Student: How does a small protein grip a site that mixes greasy side chains, charged groups and the exposed backbone of a strand? The target is a beta-hydroxyacyl-ACP dehydratase from Bacteroidales, and the design is a 65-residue minibinder.

Target: MLLKDKFFQVLHEEKVSSNEAVYLCELKADCDVYAGHFPGKPVSPGVCNIEMIRECAEMLVGQDLLIDTIKQCRLTAVASPAVCPKVDVRVMVARVEGTDSYNIIASIADASTSYMEMKATLKVKE

Starting binder: DRIRRAFERLARYLSKTRDAEVYRYKAAFREDEDGPYVEATFYLRNKKGRTRRIRARFDEAFFLQ

Modelled complex:
């Protein structure tokens, strides 16, 4: 995993079912990415939010997964360790019958704010 | 510009996670009932020369904020 324990830390996993979980994550303010994004005003890059979702999907599925298609990615608010140090990453997965692919629906949010909504197809890495 | 940098960050991300070169990308501005969005296609070539496309759809805000 590229970002786990560097960009974010999983504090808690609520496994709703074999196909759905909520990961309570803390955004690590000391991550090197914020030096360049942006000096004096840390903002979580959209690609880091995407990767955080992918890594949570891997934790739920128990397999190495790669992004195959992003059907929709909506950035609904800017996330930052300075503003929202803890967020919920929700992941729902469904195996595409007869394939090594998963359709996923995911979000990053806290109690008051939605930060990202994503629908994607991930493929098992060979 | 901000939009170009966002595509370049996405291309680098896909190159790293796929262990491949993004040798081309293109994007189109579109609109549907939920509002404006960007449809992007990234063209990757791995070290064995195999190519693939990764399609991605983002709301406009992804590239403007």
């Amino acid at each position: 995993m590229l970002l786990k324990d560097k960009f974010f830390q999983v504090l808690h996993e609520e496994k709703v079912s074999s196909n759905e979980a909520v990961y309570l994550c803390e955004l690590k303010a000391d991550c090197d990415v914020y030096a360049g994004h942006f000096p004096g005003k840390p903002v979580s890059p959209g690609v880091c939010n995407i990767e955080m979702i992918r890594e949570c999907a891997e934790m739920l599925v128990g397999q190495d997964l790669l992004i195959d298609t992003i059907k929709q990615c909506r950035l609904t608010a800017v996330a930052s360790p300075a503003v929202c140090p803890k967020v919920d990453v929700r992941v729902m997965v469904a195996r595409v019958e007869g394939t090594d692919s998963y359709n996923i629906i995911a979000s990053i949010a806290d109690a008051s704010t939605s930060y990202m909504e994503m629908k994607a197809t991930l493929k098992v890495k060979e | 510009d901000r939009i170009r940098r966002a595509f370049e960050r996405l291309a680098r991300y896909l190159s790293k996670t796929r262990d491949a070169e993004v040798y081309r990308y293109k994007a189109a501005f579109r609109e549907d009932e939920d509002g404006p969005y960007v449809e992007a296609t990234f063209y990757l070539r791995n070290k064995k020369g195999r190519t693939r496309r990764i399609r991605a759809r983002f709301d406009e805000a992804f590239f403007l904020q």

Tutor: It has to cover the nonpolar surface while giving buried polar groups a partner. Here the binder's first helix lies against the target's Val47, Ile50 and Glu51, its third strand pairs with the backbone at target Ile70 and Cys73, and the following loop reaches target Leu75. All structures and effects here come from a prediction model, and real binding may differ.

Student: Each round is compared with the incumbent, the best design so far. What do the binder replacements L10F and A56R do?

Tutor: Together they are predicted to be very harmful. Helix residue Leu10 rests on target Val47 and strand residue Ala56 on target Ile70, but the variant has no reliable placement. Both side chains grow, so either could be crowding the interface.

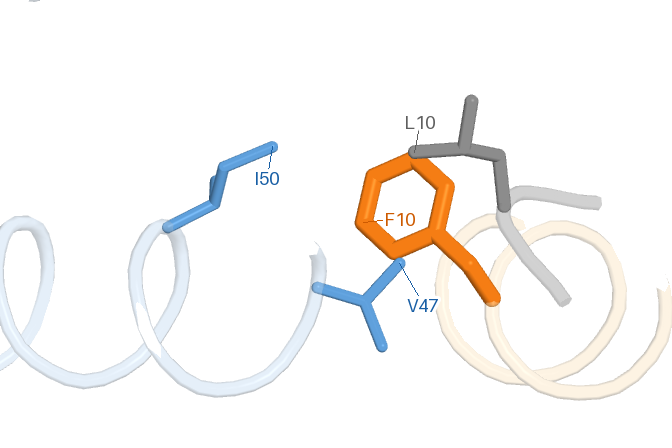
L10F near target Val47 and Ile50, with the variant laid onto the earlier pose; in close-ups the old side chain is gray, the new one orange and the target's residues blue. Dashes in these pictures mark polar contacts in a single prediction; the text follows the consensus of the predictions, so the two can differ.

Student: And A56I alone?

Tutor: Computed binding goes down sharply, and the model cannot dock the variant with confidence. Isoleucine is as nonpolar as target Ile70, but its branched bulk probably exceeds the space that alanine's methyl fills.

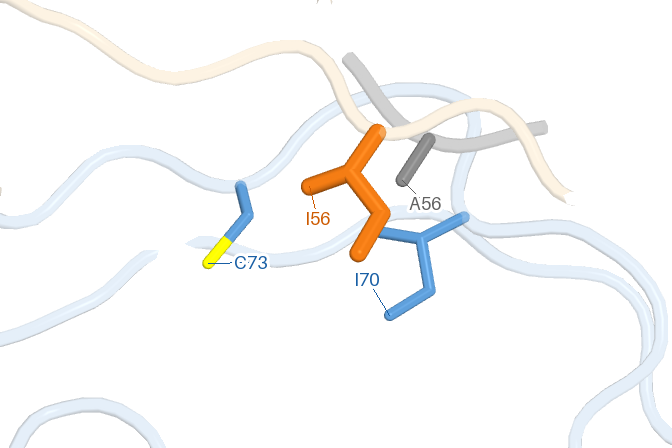
A56I with target Ile70 and Cys73.

Student: What about R9I?

Tutor: It is predicted to be deleterious. Either side chain lies on target Val47 from the helix, so local contacts explain little. Elsewhere, binder Arg18 loses its salt bridge to target Asp68.

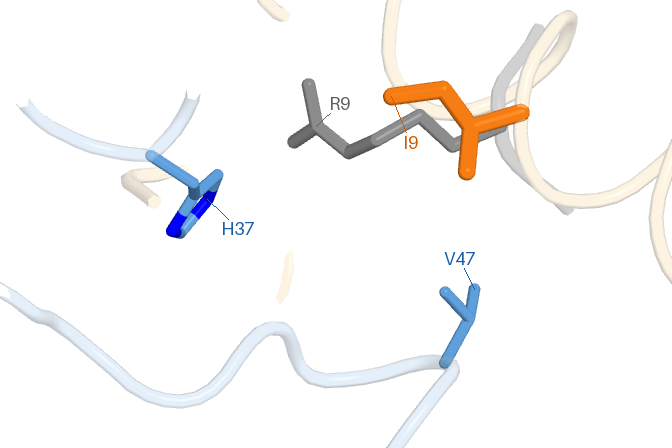
R9I with target His37 and Val47.

Student: How do Y13F and F62M fare?

Tutor: The pair is computed to be highly unfavorable, leaving no convincing complex. In the helix, Tyr13 contacts target Val47, Ile50 and Ile67 and hydrogen-bonds to Glu51. In the loop, Phe62 nestles among target Gly46, Ile50, Cys73, Leu75 and Met116. A hydroxyl and a rigid ring vanish together, so neither loss can be singled out.

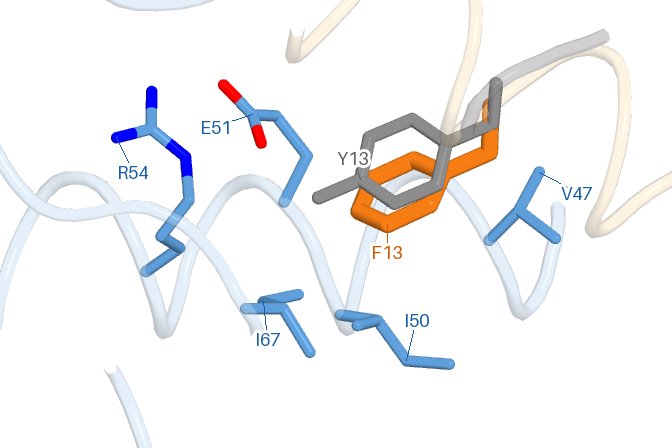
Y13F with target Val47, Ile50, Glu51, Arg54 and Ile67.

Student: What happens with F58Q?

Tutor: Computed binding goes down steeply. The strand's Phe58 covers target Ile70 and Cys73, whereas the glutamine variant finds no dependable fit. A polar amide is presumably a poor cover for that greasy patch.

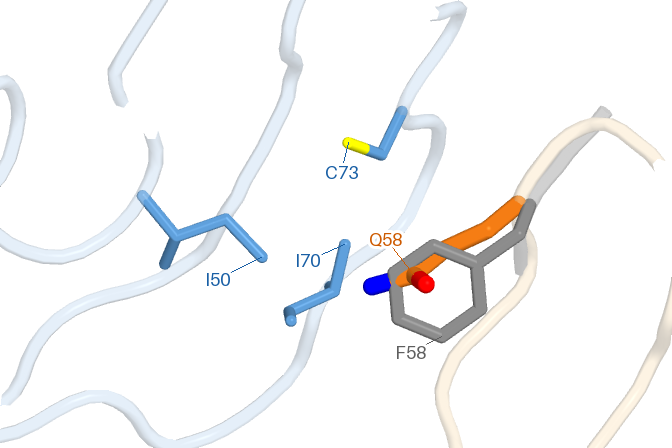
F58Q with target Ile50, Ile70 and Cys73.

Student: And Y13R with I54F?

Tutor: That combination is predicted to be strongly deleterious, with no trustworthy docked structure. It puts a charge where the tyrosine ring meets nonpolar target residues, and enlarges strand residue Ile54, which only grazes target Ile67 and Asp68. Either could be responsible.

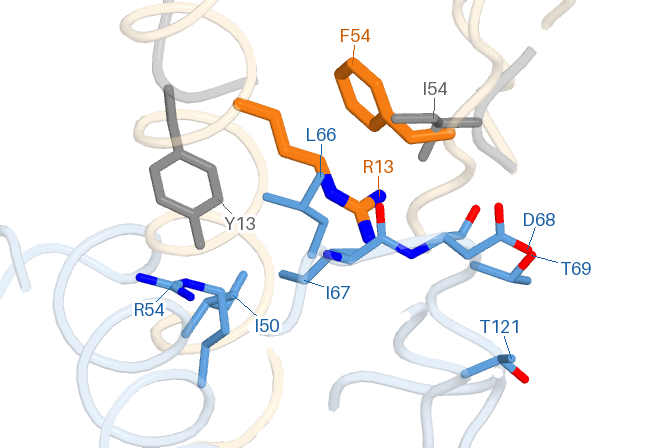
Y13R and I54F laid onto the earlier pose, with target residues including Ile50, Arg54, Ile67 and Asp68.

Student: What comes of R55N and A61D?

Tutor: They are predicted to be harmful. Strand position 55 keeps its backbone hydrogen bond to target Ile70, and loop position 61 still just brushes target Leu75. The binder's Arg18 salt bridge is lost again. The pair also makes the binder more negative, but the contacts give no clear cause.

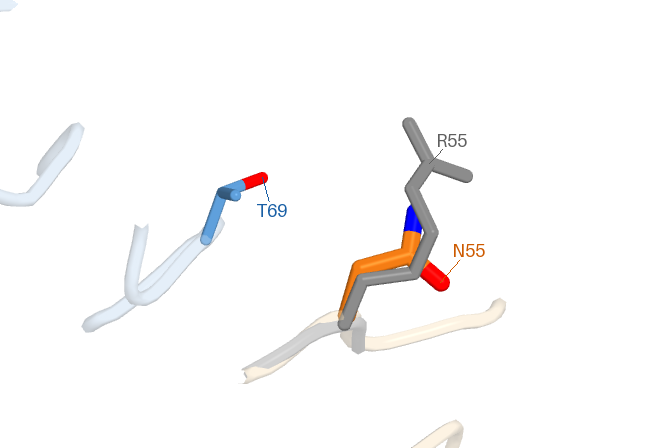
R55N with target Thr69.

Student: What does Q65R do?

Tutor: Computed binding goes down. The binder's terminal residue trades a glancing contact with target Val78 for one with target His37, and binder Arg18 parts from target Asp68. The new charge finds no firm partner.

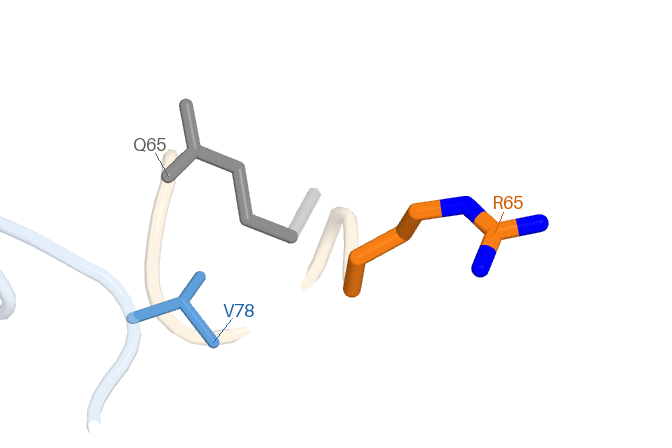
Q65R with target Val78.

Student: And D59N?

Tutor: This replacement is predicted to be greatly beneficial, and it becomes the incumbent. Like aspartate, the loop's asparagine lies against target Arg74 and hydrogen-bonds to the backbone of Cys73 and Leu75. A neutral amide may be cheaper to bury than a carboxylate, and it can donate hydrogen bonds, though the unchanged contacts do not establish that. Target Asp68 now pairs with binder Arg52 instead of Arg18, so losing the Arg18 bridge need not be costly.

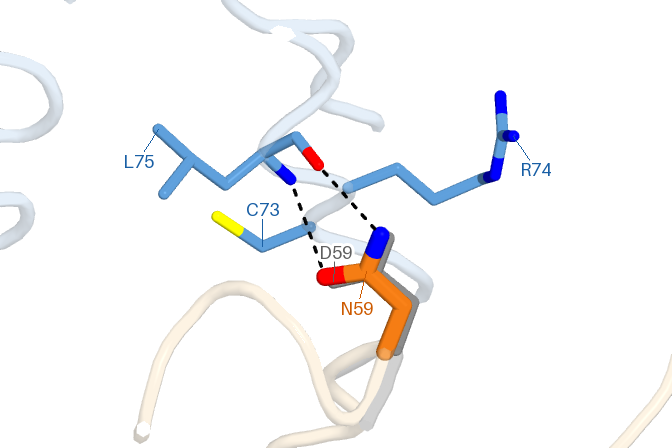
D59N with target Cys73, Arg74 and Leu75.

Student: With Asn59 in place, what about A61L and Q65M?

Tutor: They are computed to be unfavorable. Leu61 gains packing against target Leu75 and Thr76. In the incumbent, however, Gln65 hydrogen-bonds to the backbone of target Ser44 and Gly46. Met65 gives those bonds up, lying against target Leu75 and Val78 with a backbone hydrogen bond to His37. Perhaps the added nonpolar contact does not repay the lost polar bonds.

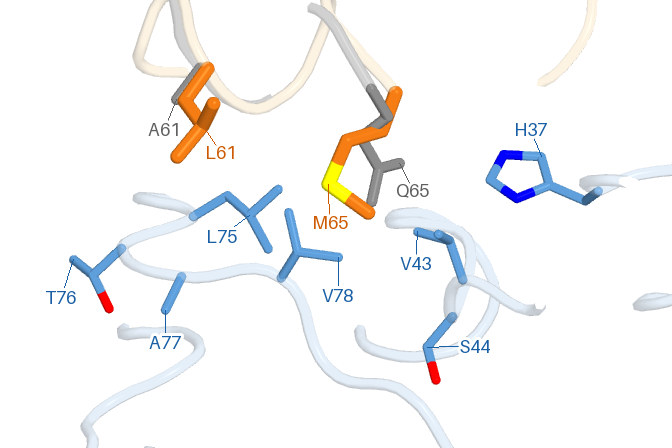
Q65M and A61L with target residues including His37, Ser44, Leu75, Thr76 and Val78.

Student: How do R18H and R52H turn out?

Tutor: Computed binding goes up, and both join the incumbent. On the helix, His18 preserves arginine's packing on target Leu66 and its hydrogen bond to the Ile67 backbone. On the strand, His52 has no lasting target contact, which ends both the Asp68 salt bridge and a close approach to the positive target Lys123. Binder Arg9 also regains contact with target Val47. Relieved repulsion may contribute, but neither histidine can be credited alone.

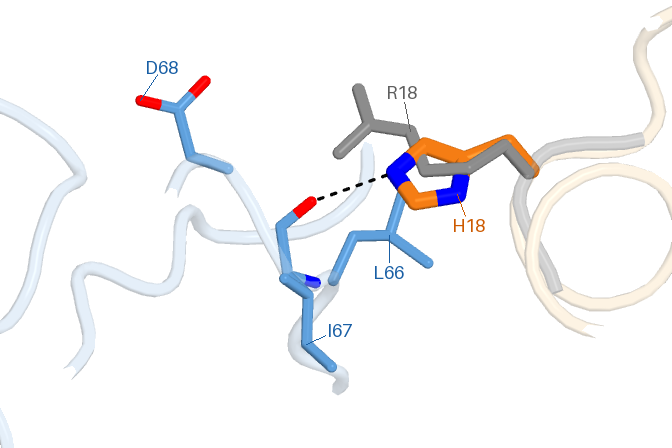
R18H with target Leu66, Ile67 and Asp68.

Student: What about R9M with R55K?

Tutor: The pair is predicted to be neutral, so the incumbent stays. Met9 reaches target His37 and Pro45 as well as Val47, while Lys55 keeps the backbone bond to target Ile70. Touching more surface does not guarantee a better prediction.

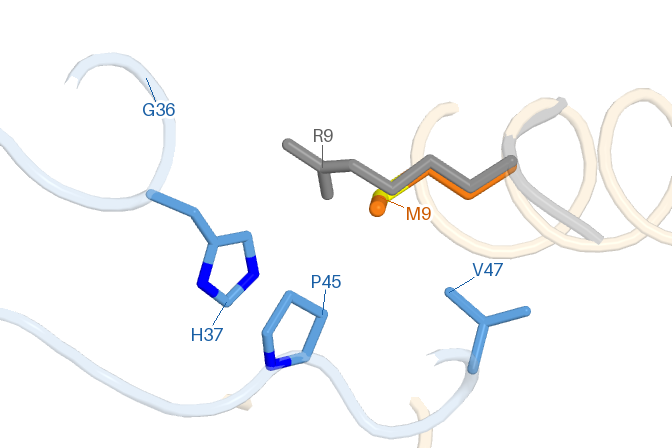
R9M with target Gly36, His37, Pro45 and Val47.

Student: And E8D with Y13L?

Tutor: These are predicted to be helpful, and both are carried forward. Helix position 8 has no steady contact before or after. Leu13 lies on target Val47 and Glu51, giving up tyrosine's Glu51 hydrogen bond and its contacts with Ile50 and Ile67. Binder Phe58 also leaves target Ile70. Those losses do not explain the gain, and the replacements are never separated, but the tyrosine hydroxyl appears dispensable here.

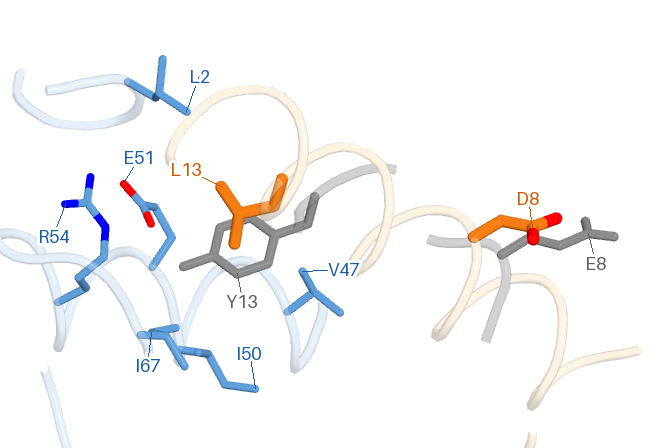
Y13L and E8D with target Leu2, Val47, Ile50, Glu51, Arg54 and Ile67.

Student: What follows from I54V and N59A?

Tutor: Computed binding goes down. Val54 skims target Ile67 and Asp68 just as isoleucine does. Ala59 keeps the Cys73 backbone bond and Arg74 contact but loses the hydrogen bond to target Leu75, a plausible cost. Elsewhere, binder His18 leaves target Ile67, while binder Asp19 gains a salt bridge to target Lys125 and binder Phe58 reaches target Ile50.

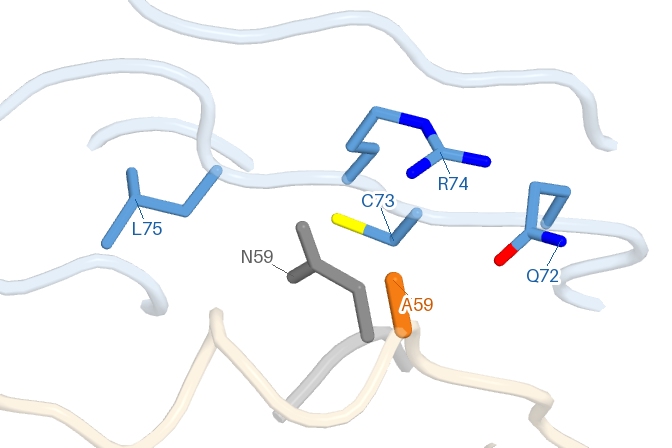
N59A with target Gln72, Cys73, Arg74 and Leu75.

Student: How about R9Y and Q65H?

Tutor: They are predicted to be harmless, with no clear gain, and are not kept. Tyr9 adds target Cys48 to its Val47 contact, His65 shifts from target Leu75 to Val78, and binder Thr17 gains a backbone hydrogen bond with target Lys125. These peripheral positions seem to allow some variety.

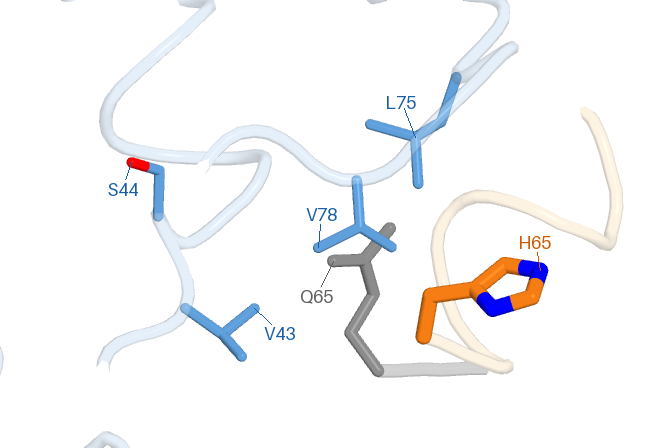
Q65H with target Val43, Ser44, Leu75 and Val78.

Student: What does this round's A56E do?

Tutor: It is computed to be severely unfavorable, and the binder has no credible placement. Glutamate brings both bulk and charge to alanine's spot against target Ile70. Since nonpolar isoleucine also fares badly there, size is the likely common problem.

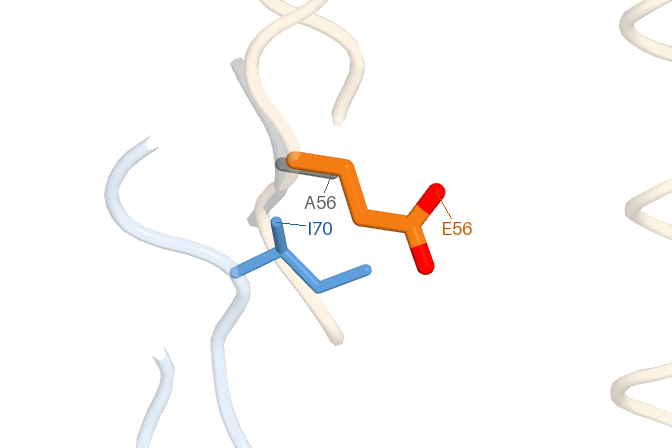
A56E with target Ile70.

Student: And A6Y?

Tutor: That replacement is predicted to be harmful. The helix's Ala6 hardly reaches target Val47, and tyrosine only brushes Val47 and His37. Binder Arg9 meanwhile loses its hold on Val47, so the ring may disturb a neighbor while burying little itself.

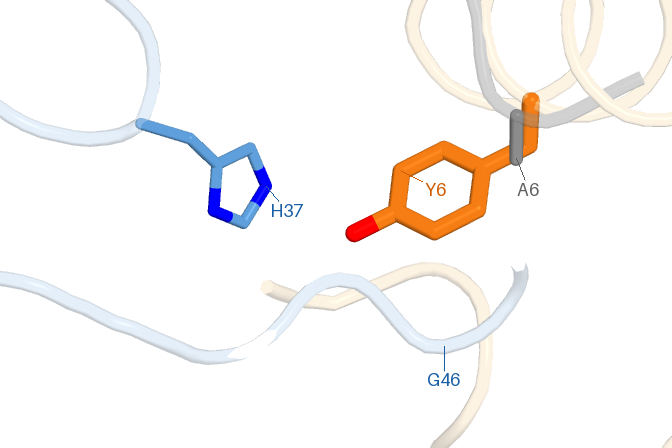
A6Y with target His37 and Gly46.

Student: What about H18I and A56M?

Tutor: Computed binding goes down a long way, and no well-defined complex emerges. Isoleucine lacks the polar side chain of His18, which lies on target Leu66 and Ile67 and hydrogen-bonds to the Ile67 backbone. Methionine again enlarges position 56 against target Ile70. That alone could suffice, so this round says little about position 18.

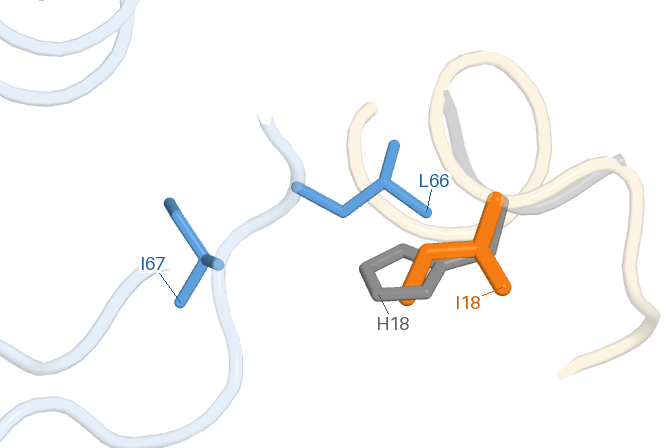
H18I laid onto the earlier pose, with target Leu66 and Ile67.

Student: And F58Y?

Tutor: It is predicted to be deleterious. Tyrosine keeps the contact with target Cys73 and restores the one with Ile70, but binder His18 slips off target Ile67. As with glutamine, a polar group may be unwelcome on this patch, although the retained ring seems to limit the damage.

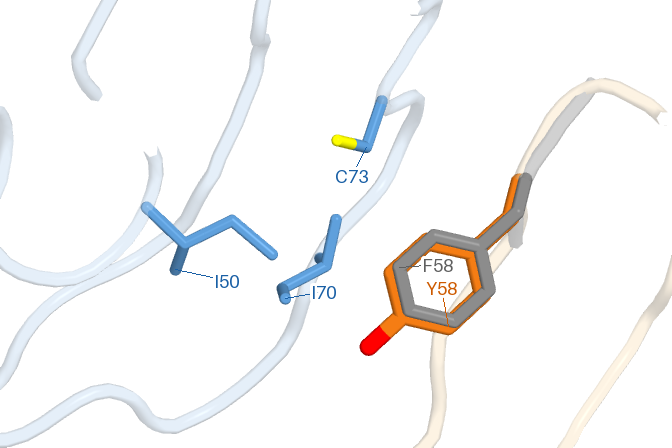
F58Y with target Ile50, Ile70 and Cys73.

Student: Which design is best overall?

Tutor: The one carrying E8D, Y13L, R18H, R52H and D59N. Its modelled interface is confident, and its computed binding is far above that of the start.

Final binder: DRIRRAFDRLARLLSKTHDAEVYRYKAAFREDEDGPYVEATFYLRNKKGRTHRIRARFNEAFFLQ

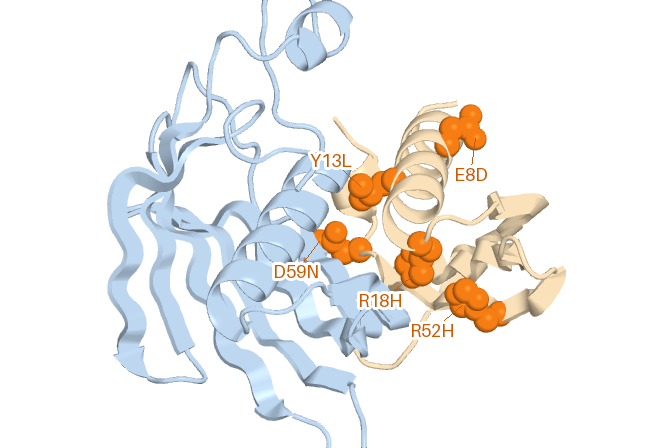
The whole final complex, with the target pale blue, the binder pale orange and the side chains that differ from the start as orange spheres.

Student: So what does this target want from a binder?

Tutor: The predictions favor a strand whose backbone, at binder positions 55, 57 and 59, pairs with target Ile70 and Cys73. Along it they favor a tiny Ala56 against Ile70 and a nonpolar Phe58 ring against Cys73. The clearest gain comes from a neutral amide at 59 that retains the hydrogen bond to target Leu75. Binder Phe62 fills the nonpolar pocket around target Ile50, Leu75 and Met116, though it is never varied alone.

On the helix, the favored design covers target Val47 with Arg9, Leu10 and Leu13, touches target Leu2 with Lys16, and uses His18 to bond to the target's Ile67 backbone. The predictions argue against anything bulky at 56, polar groups at 58, and larger side chains at 6 or 65 that merely graze the surface. They favor close fit and satisfied backbone groups over simply adding contacts or salt bridges.